# Fitting a Nanobody to a Flavodoxin Domain

An asparagine near the end of a helix marks our site on the target, a flavodoxin domain-containing protein from Eubacteriales. Around it lie glutamates, a partly hydrophobic strand and a loop. Our binder is a 120-residue nanobody. Every structure and binding outcome here comes from computation, with nothing measured at the bench.

Target sequence: MKTMILFGSTYGYTKECAIKLANELEGEVCLVNIGKGTIPALDSYDTILIGGSIYMGQIQKKIKEYCISNEAALKNKNLGFFISCGTPDNFDDNIINAFPEPLLKSALSIENFGGELRTDKMKLSHKLITNLMKKATAKENNPQTKPLPQNIEKMVQTIQSKCH

Starting nanobody: EVQLVESGGGVVQPGGSLRLSCAASGFTVSDYLMYWYRQAAGIERELIARIRIGGGTEYVDSVKGRFTISRDNSENTMYLQMNSLRAEDTGLYYCAKLDIDIDTPGGNIWGQGTLVTVSS

Predicted starting complex, target first:
Amino acid sequence: MKTMILFGSTYGYTKECAIKLANELEGEVCLVNIGKGTIPALDSYDTILIGGSIYMGQIQKKIKEYCISNEAALKNKNLGFFISCGTPDNFDDNIINAFPEPLLKSALSIENFGGELRTDKMKLSHKLITNLMKKATAKENNPQTKPLPQNIEKMVQTIQSKCH
Amino acid sequence: EVQLVESGGGVVQPGGSLRLSCAASGFTVSDYLMYWYRQAAGIERELIARIRIGGGTEYVDSVKGRFTISRDNSENTMYLQMNSLRAEDTGLYYCAKLDIDIDTPGGNIWGQGTLVTVSS
């Protein structure tokens, strides 16, 4: 099995999730950060896993544009989608907004990997915004969303069981 | 600066053994998913073995049971022990480190390769 993991990352958490996903998948894995470098041709890959972080209800524009531009080719692959969303209550809405419906219908696995705010790995402006949101959340006495690493394992199991 | 340097290649008869080394600098070998690839003349590089961050190993069927990948953290070096070598094992052997922050195809950092020739 030869897998491409294509991802966008705002806070570094999605990058860490993609590395863990690659580490647990069998076979050859290629990690592609859509913000850095050239995306390889799809021809030699059996499985394509695509994901990104949700920021203000939106996935990275480059991820969304890639899925739209390559919809026909992606439909012929073993396909999975993932998001990193700090507020999982909106999972269904975030997924539908992030990816074309025809691709979601053909996907073998669709998962939310959750989120963890990691100030040591954030861009400076995002760090400030995240700290303000964190303080507001604590005042409302709401539980904060945690990483969902079990959903990374769930995607691995689903992909490997359906792709042999 | 991140660097990988392969060594230990050479000429060996069928049925022989070689141990390849991949000396790393600029990172700790146990912190990354790492690979061995080989490239026969006129063919694309093929994955032959990998070692996971947790130490788990995987092999393609053509080398399973003959090749062993390992790491030595005190030497910051990855190894490939190759036993029961066959003529079809002839090629240029590369080690690679998975890295997604560099603009390289496949997201890997590569060594320069070490040549293994299996001939009578």

Numbering runs sequentially along each chain and follows no antibody scheme. Each variant edits the best nanobody so far, called the parent sequence.

## Variant 1

Q: In CDR1, Leu33 rests against the target's Ala22 and Asn23, while Gly54 in CDR2 has no lasting contact. Does changing leucine 33 to tryptophan and glycine 54 to tyrosine tighten or loosen the modelled complex?

A: It loosens it greatly, leaving no reliable placement. The large rings may crowd the target's helix, though we cannot blame either alone.

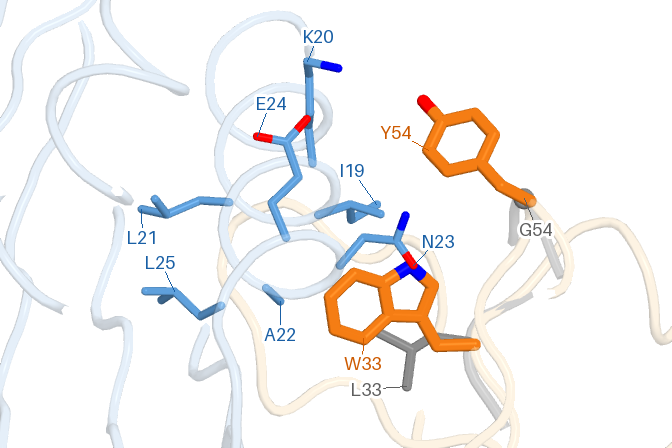
Leucine 33 to tryptophan and glycine 54 to tyrosine, overlaid on the parent's pose near target Ala22 and Asn23, with old side chains gray, new ones orange and target residues blue. Only one of the repeated predictions is pictured each time, with dashes for its possible hydrogen bonds; the discussion ignores those that don't recur across predictions.

## Variant 2

Q: Arg50 in CDR2 hydrogen-bonds to the target's backbone at Ala22, Asn23 and Leu25. For predicted binding, is arginine 50 to phenylalanine an improvement or a regression?

A: A severe regression, with no convincing complex. A broad, rigid ring probably cannot fit where the flexible arginine does.

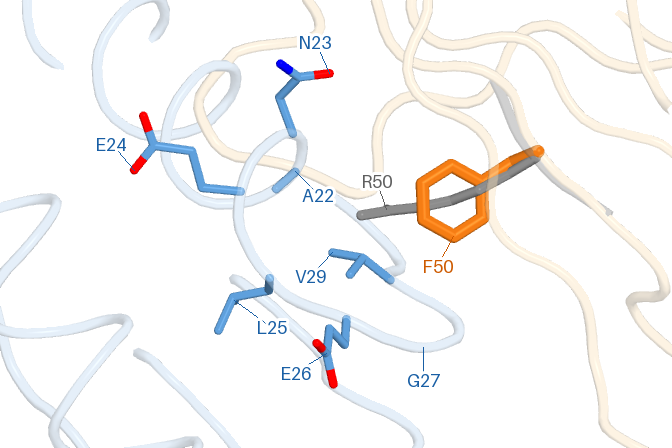
Arginine 50 to phenylalanine, overlaid on the parent's pose near target Ala22, Asn23 and Leu25.

## Variant 3

Q: Asp103 in CDR3 lies against the target's Gly37. Is aspartate 103 to alanine predicted to improve on the parent sequence?

A: No, they are roughly equal, so aspartate stays. Alanine leans on the target's Lys36 instead, suggesting that the negative charge adds little.

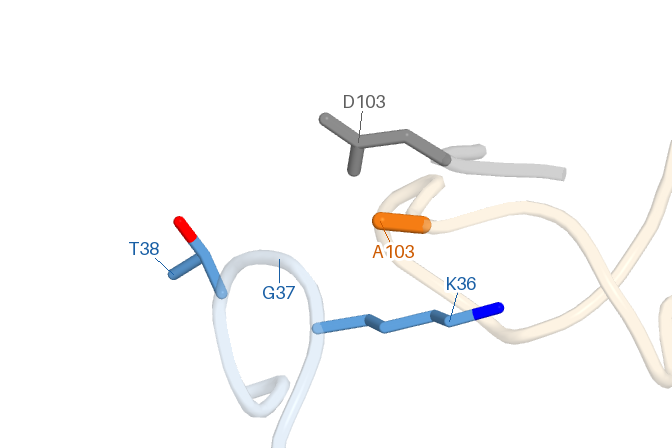
Aspartate 103 to alanine, beside target Lys36, Gly37 and Thr38.

## Variant 4

Q: Tyr35 in CDR1 grazes the target's Val29. Does tyrosine 35 to aspartate do anything to computed binding?

A: Yes, it weakens it sharply, and the nanobody's placement becomes uncertain. Burying a charge near the target's acidic Glu28 may be costly.

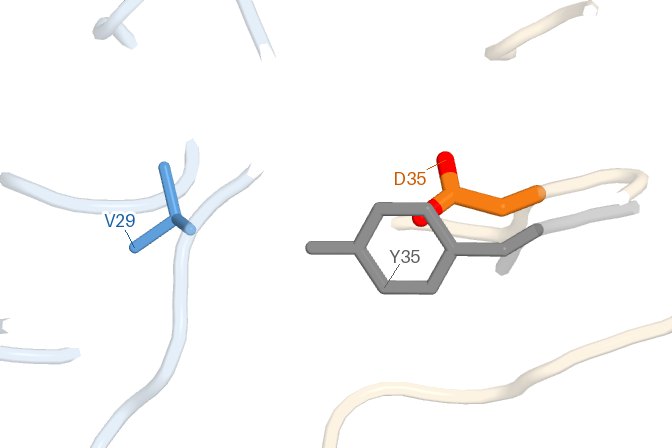
Tyrosine 35 to aspartate, beside target Val29.

## Variant 5

Q: Leu33 meets the target's Ala22 and Asn23, and Gly106 in CDR3 brushes the target's Cys30, Leu31 and Pro40. What is the expected outcome of leucine 33 to aspartate with glycine 106 to leucine?

A: Probably much diminished binding, and no dependable pose emerges. Charge at a packing site, bulk in a tight loop, or both could be responsible.

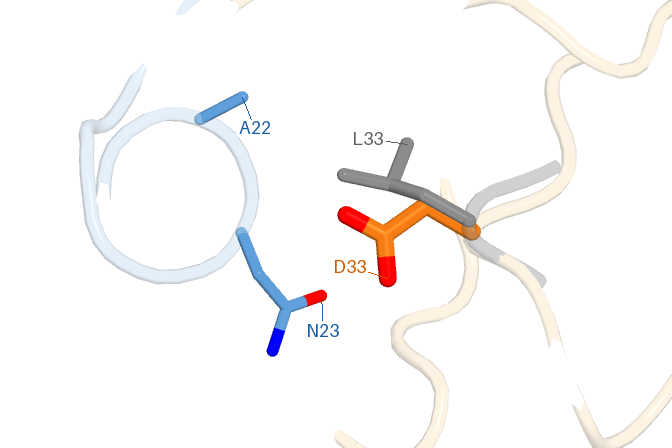
Leucine 33 to aspartate, overlaid on the parent's pose near target Ala22 and Asn23.

## Variant 6

Q: Ile100 in CDR3 nestles among the target's Phe7, Lys15, Ile19 and Leu31. Does predicted binding get worse or better with isoleucine 100 to proline?

A: Better, most likely, and the edit joins the parent sequence. Proline keeps the same partners, so contacts do not explain the gain. Its ring may stiffen the loop while still suiting this largely nonpolar patch.

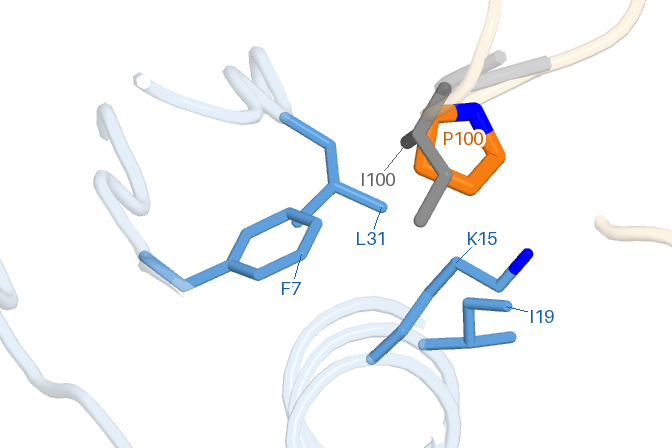
Isoleucine 100 to proline, among target Phe7, Lys15, Ile19 and Leu31.

## Variant 7

Q: Arg50 now hydrogen-bonds to the target's backbone at Ala22, Asn23, Leu25 and Gly27. In the model, does arginine 50 to leucine tighten or loosen the complex?

A: Neither, and arginine stays. Leucine only skims the target's Gly27. The binder's Leu33 leaves target Asn23, while its Asp103 gains a hydrogen bond to the backbone of target Thr38. Arginine's bonds appear dispensable here, which points to shape as phenylalanine's problem.

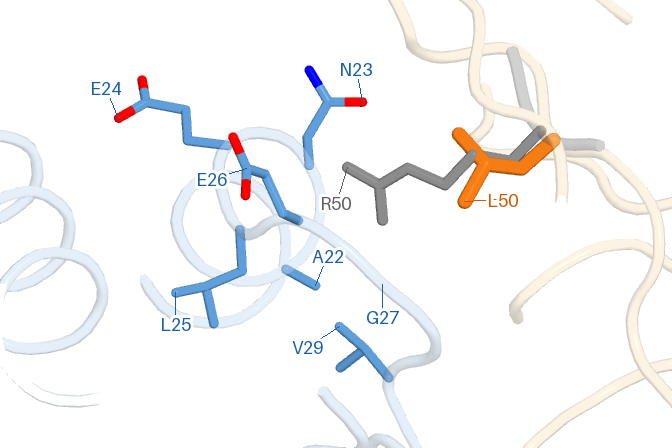
Arginine 50 to leucine, near target Ala22, Asn23, Leu25 and Gly27.

## Variant 8

Q: Gly107 in CDR3 just reaches the target's Leu31. For modelled binding, is glycine 107 to leucine an improvement or a regression?

A: A large regression, without a trustworthy pose. There may be no room for a side chain, or the loop may need backbone angles that favor glycine.

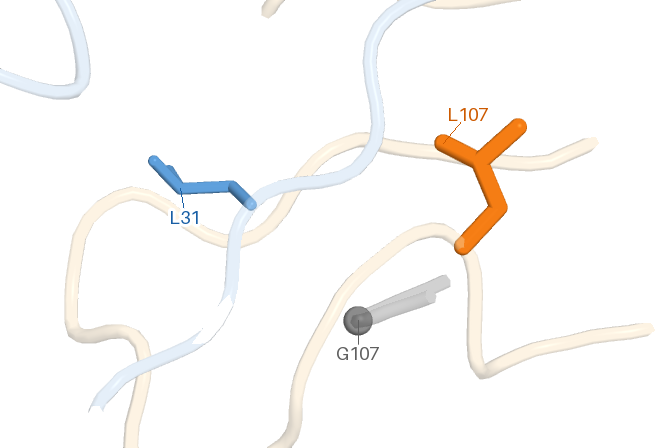
Glycine 107 to leucine, overlaid on the parent's pose near target Leu31.

## Variant 9

Q: Glu58 in CDR2 presses against the target's similarly charged Glu26, and Asp103 grazes the target's Lys36, Gly37 and Thr38. Is glutamate 58 to arginine with aspartate 103 to tyrosine predicted to be an improvement?

A: No, a long step backward, with no settled arrangement of the pair. Reversing a charge could relieve repulsion, but both new side chains are larger, and either might disrupt the fit.

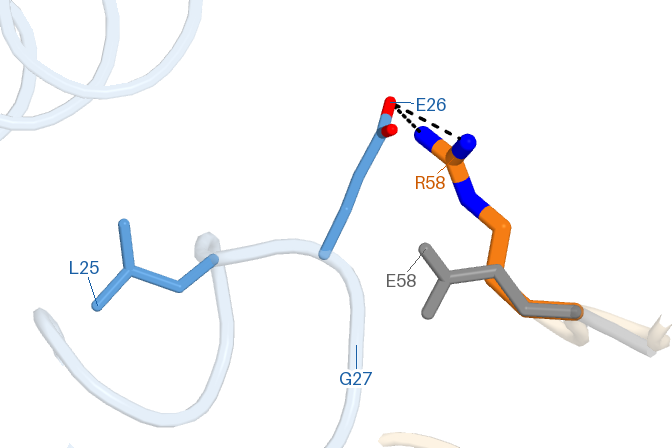
Glutamate 58 to arginine, beside target Leu25, Glu26 and Gly27.

## Variant 10

Q: Leu98 in CDR3 sits against the target's Leu31. Does leucine 98 to valine affect predicted binding at all?

A: Yes, it strengthens it, and the edit is carried forward. Valine keeps that contact, while the binder's Leu33 shifts from target Asn23 to Ala22. Perhaps the shorter, branched side chain seats more comfortably on the strand.

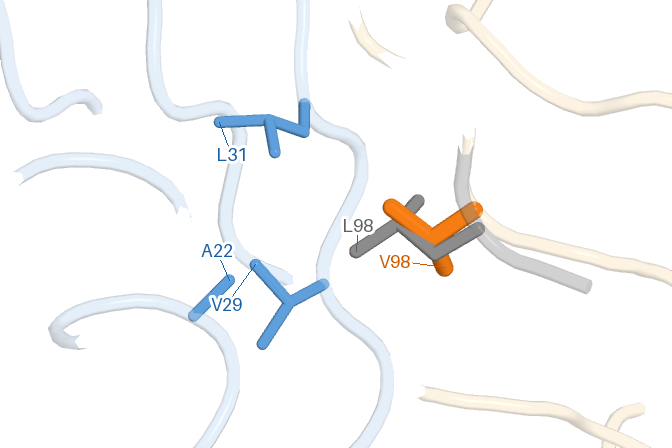
Leucine 98 to valine, near target Ala22, Val29 and Leu31.

## Variant 11

Q: Arg52 in CDR2 lies along the target's Asn23 and hydrogen-bonds to its backbone. What is the expected outcome of arginine 52 to leucine?

A: Probably diminished binding. Leucine hardly reaches that asparagine, although the binder's Arg50 gains contact with target Glu26. Helix ends like this expose carbonyl oxygens, so losing a hydrogen-bond donor is a plausible cause.

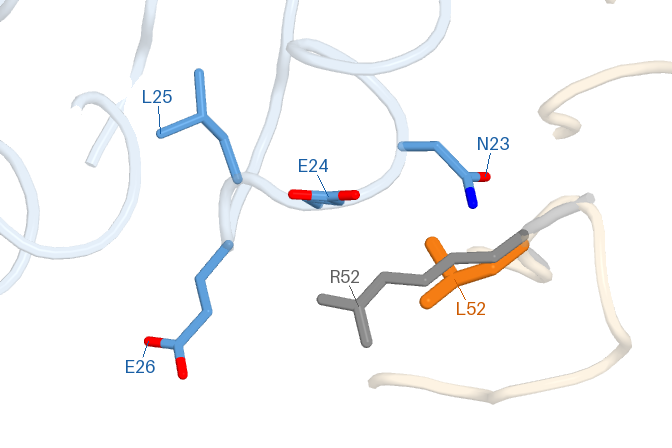
Arginine 52 to leucine, beside target Asn23 through Glu26.

## Variant 12

Q: Tyr35 now hydrogen-bonds to the backbone of target Val29, while Ile102 in CDR3 has no regular partner. Does computed binding get worse or better with tyrosine 35 to leucine and isoleucine 102 to leucine?

A: Most likely neither, so the parent sequence stands. Neither leucine holds a contact, but the binder's Asp103 now meets target Gly37 and bonds to the backbone of target Thr38. Position 35 seems to tolerate a nonpolar replacement better than an acidic one, though the paired edit clouds the comparison.

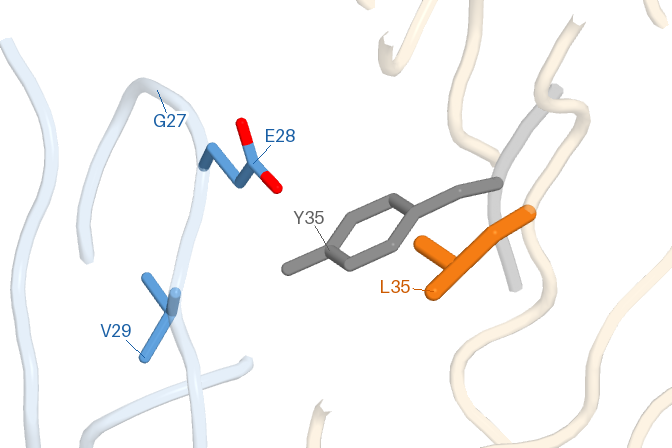
Tyrosine 35 to leucine, beside target Gly27, Glu28 and Val29.

## Variant 13

Q: Pro105 in CDR3 lightly touches the target's Thr38. Is proline 105 to threonine predicted to improve on the parent sequence?

A: No, it performs about equally, and proline stays. Threonine settles against the target's Pro40, perhaps trading one modest contact for another.

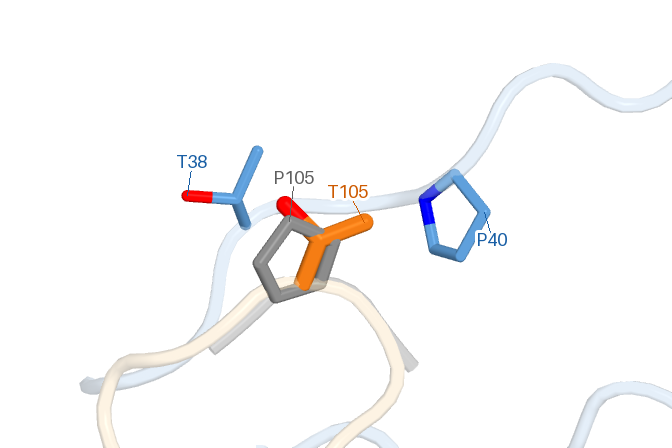
Proline 105 to threonine, near target Thr38 and Pro40.

## Variant 14

Q: Gly106 skims the target's Cys30, Leu31, Val32, Thr38 and Pro40. Does glycine 106 to valine tighten or loosen the modelled complex?

A: It loosens it. Only faint contacts with target Cys30 and Pro40 remain, as though the added side chain props the loop away.

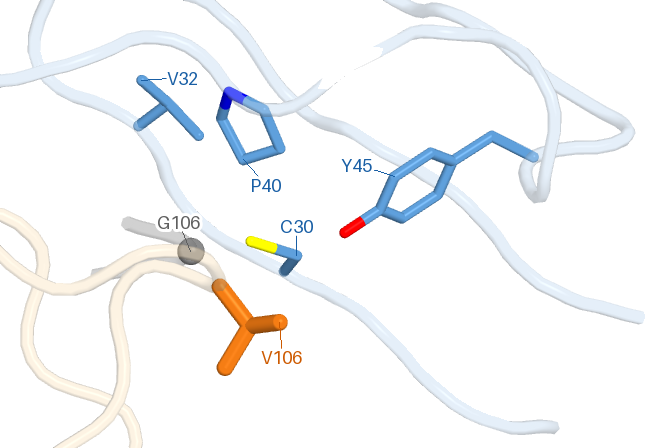
Glycine 106 to valine, near target Cys30, Val32, Pro40 and Tyr45.

## Variant 15

Q: Ile53 in CDR2 covers the target's Asn23 and hydrogen-bonds to it through its own backbone. For predicted binding, is isoleucine 53 to valine an improvement or a regression?

A: A regression. Both interactions persist, so the contacts offer no explanation. Isoleucine's extra carbon may simply make a snugger fit.

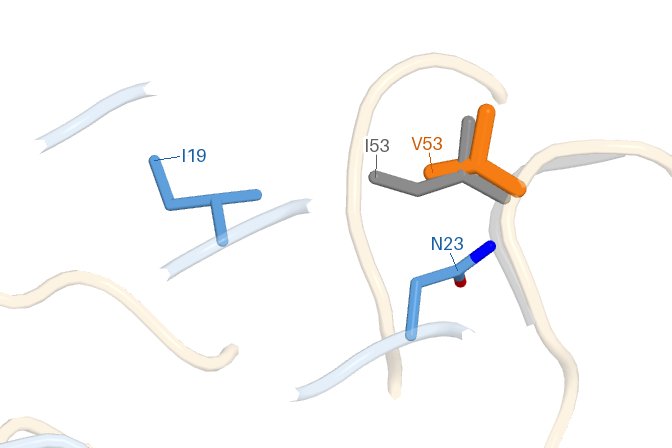
Isoleucine 53 to valine, beside target Ile19 and Asn23.

## Variant 16

Q: Ile102 still lacks a steady partner, and Asp103 brushes the target's Lys36, Gly37 and Thr38. Is isoleucine 102 to threonine with aspartate 103 to proline predicted to be an improvement?

A: Yes, a large one, and both edits enter the parent sequence. Thr102 grazes that same target loop, and the backbone of Pro103 hydrogen-bonds to target Thr38. The binder's Pro100 trades target Lys15 and Ile19 for Val32 and a backbone-to-backbone bond with target Asn33. The binder's Asp101 also bonds to that asparagine, while losing its packing against target Lys15. Together, the edits seem to reshape CDR3 to follow the target's strand and loop.

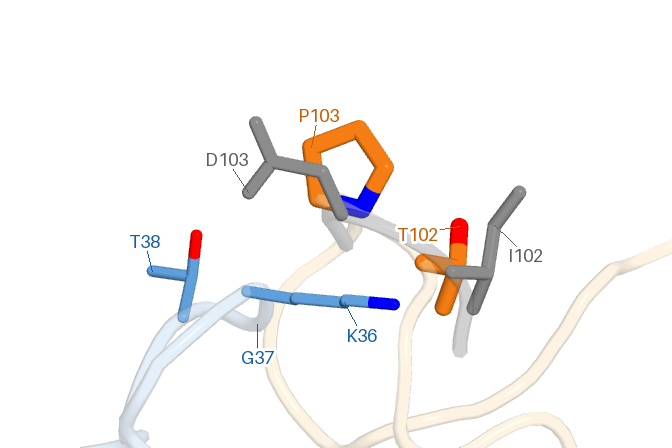
Isoleucine 102 to threonine and aspartate 103 to proline, beside target Lys36, Gly37 and Thr38.

## Variant 17

Q: Gly106 now shares a backbone-to-backbone hydrogen bond with the target's Thr38. Does glycine 106 to glutamine do anything to computed binding?

A: Yes, it weakens it. The bond disappears, glutamine merely brushes target Cys30 and Leu31, and the binder's Pro105 loses its packing against target Thr38. As with valine, lack of space is the likely cause.

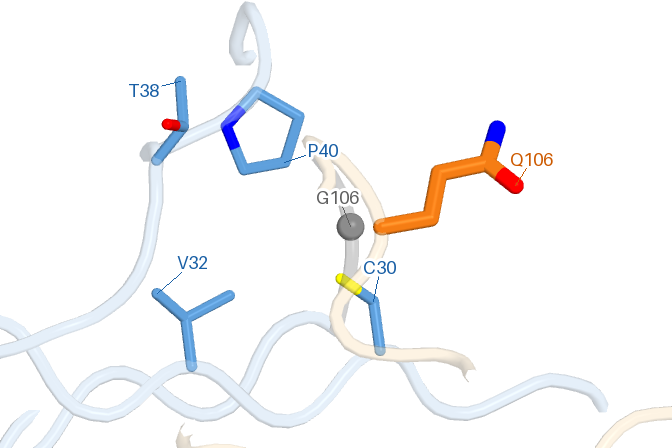
Glycine 106 to glutamine, near target Cys30, Val32, Thr38 and Pro40.

## Variant 18

Q: Pro103 bonds through its backbone to the target's Thr38. Does predicted binding get worse or better with proline 103 to aspartate?

A: Worse, most likely. Aspartate only grazes the target's loop, and the binder's Pro100 slips from target Val32 and Asn33 back to Lys15 and Ile19. The binder's Glu58 loses a bond to the backbone of target Gly27 and nears the like charge of target Glu26. Since Thr102 remains, proline itself evidently contributes, probably by holding CDR3 in shape.

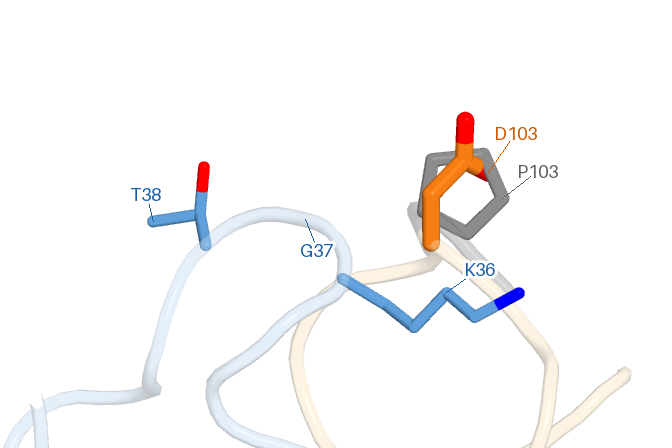
Proline 103 to aspartate, beside target Lys36, Gly37 and Thr38.

## What this target wants

The best design is variant 16, predicted to bind far better than the start. It carries leucine 98 to valine, isoleucine 100 to proline, isoleucine 102 to threonine and aspartate 103 to proline.

Final nanobody: EVQLVESGGGVVQPGGSLRLSCAASGFTVSDYLMYWYRQAAGIERELIARIRIGGGTEYVDSVKGRFTISRDNSENTMYLQMNSLRAEDTGLYYCAKVDPDTPTPGGNIWGQGTLVTVSS

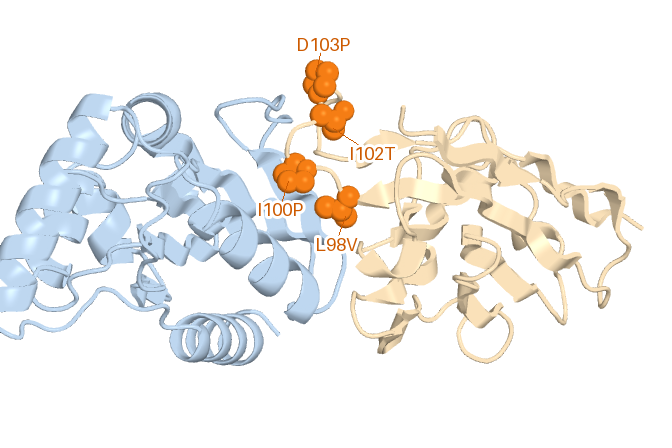
The final complex, with the target pale blue, the binder pale orange and side chains that differ from the start as orange spheres.

Along the target's strand and loop, the predictions favor a CDR3 whose backbone comes close enough to hydrogen-bond. The binder's compact, nonpolar Val98 and Pro100 cover target Leu31, and its Pro103 and Gly106 bond to target Thr38. Its Asp101 forms salt bridges with target Lys15 and Lys36, and its framework Tyr37 and Leu47 meet target Glu28, though no variant tests these positions.

Around the target's Asn23, the predictions favor a hydrogen-bonding arginine at binder position 52 and a full isoleucine at 53, with Leu33 alongside. Binder positions 35 and 50 appear to accept leucine, and 105 accepts threonine.

They argue against an aromatic ring at binder position 50, an acid at 35, and larger residues in place of Gly106 or Gly107. Bulk or charge at 33 and arginine at 58 are also suspect, but appear only alongside other edits.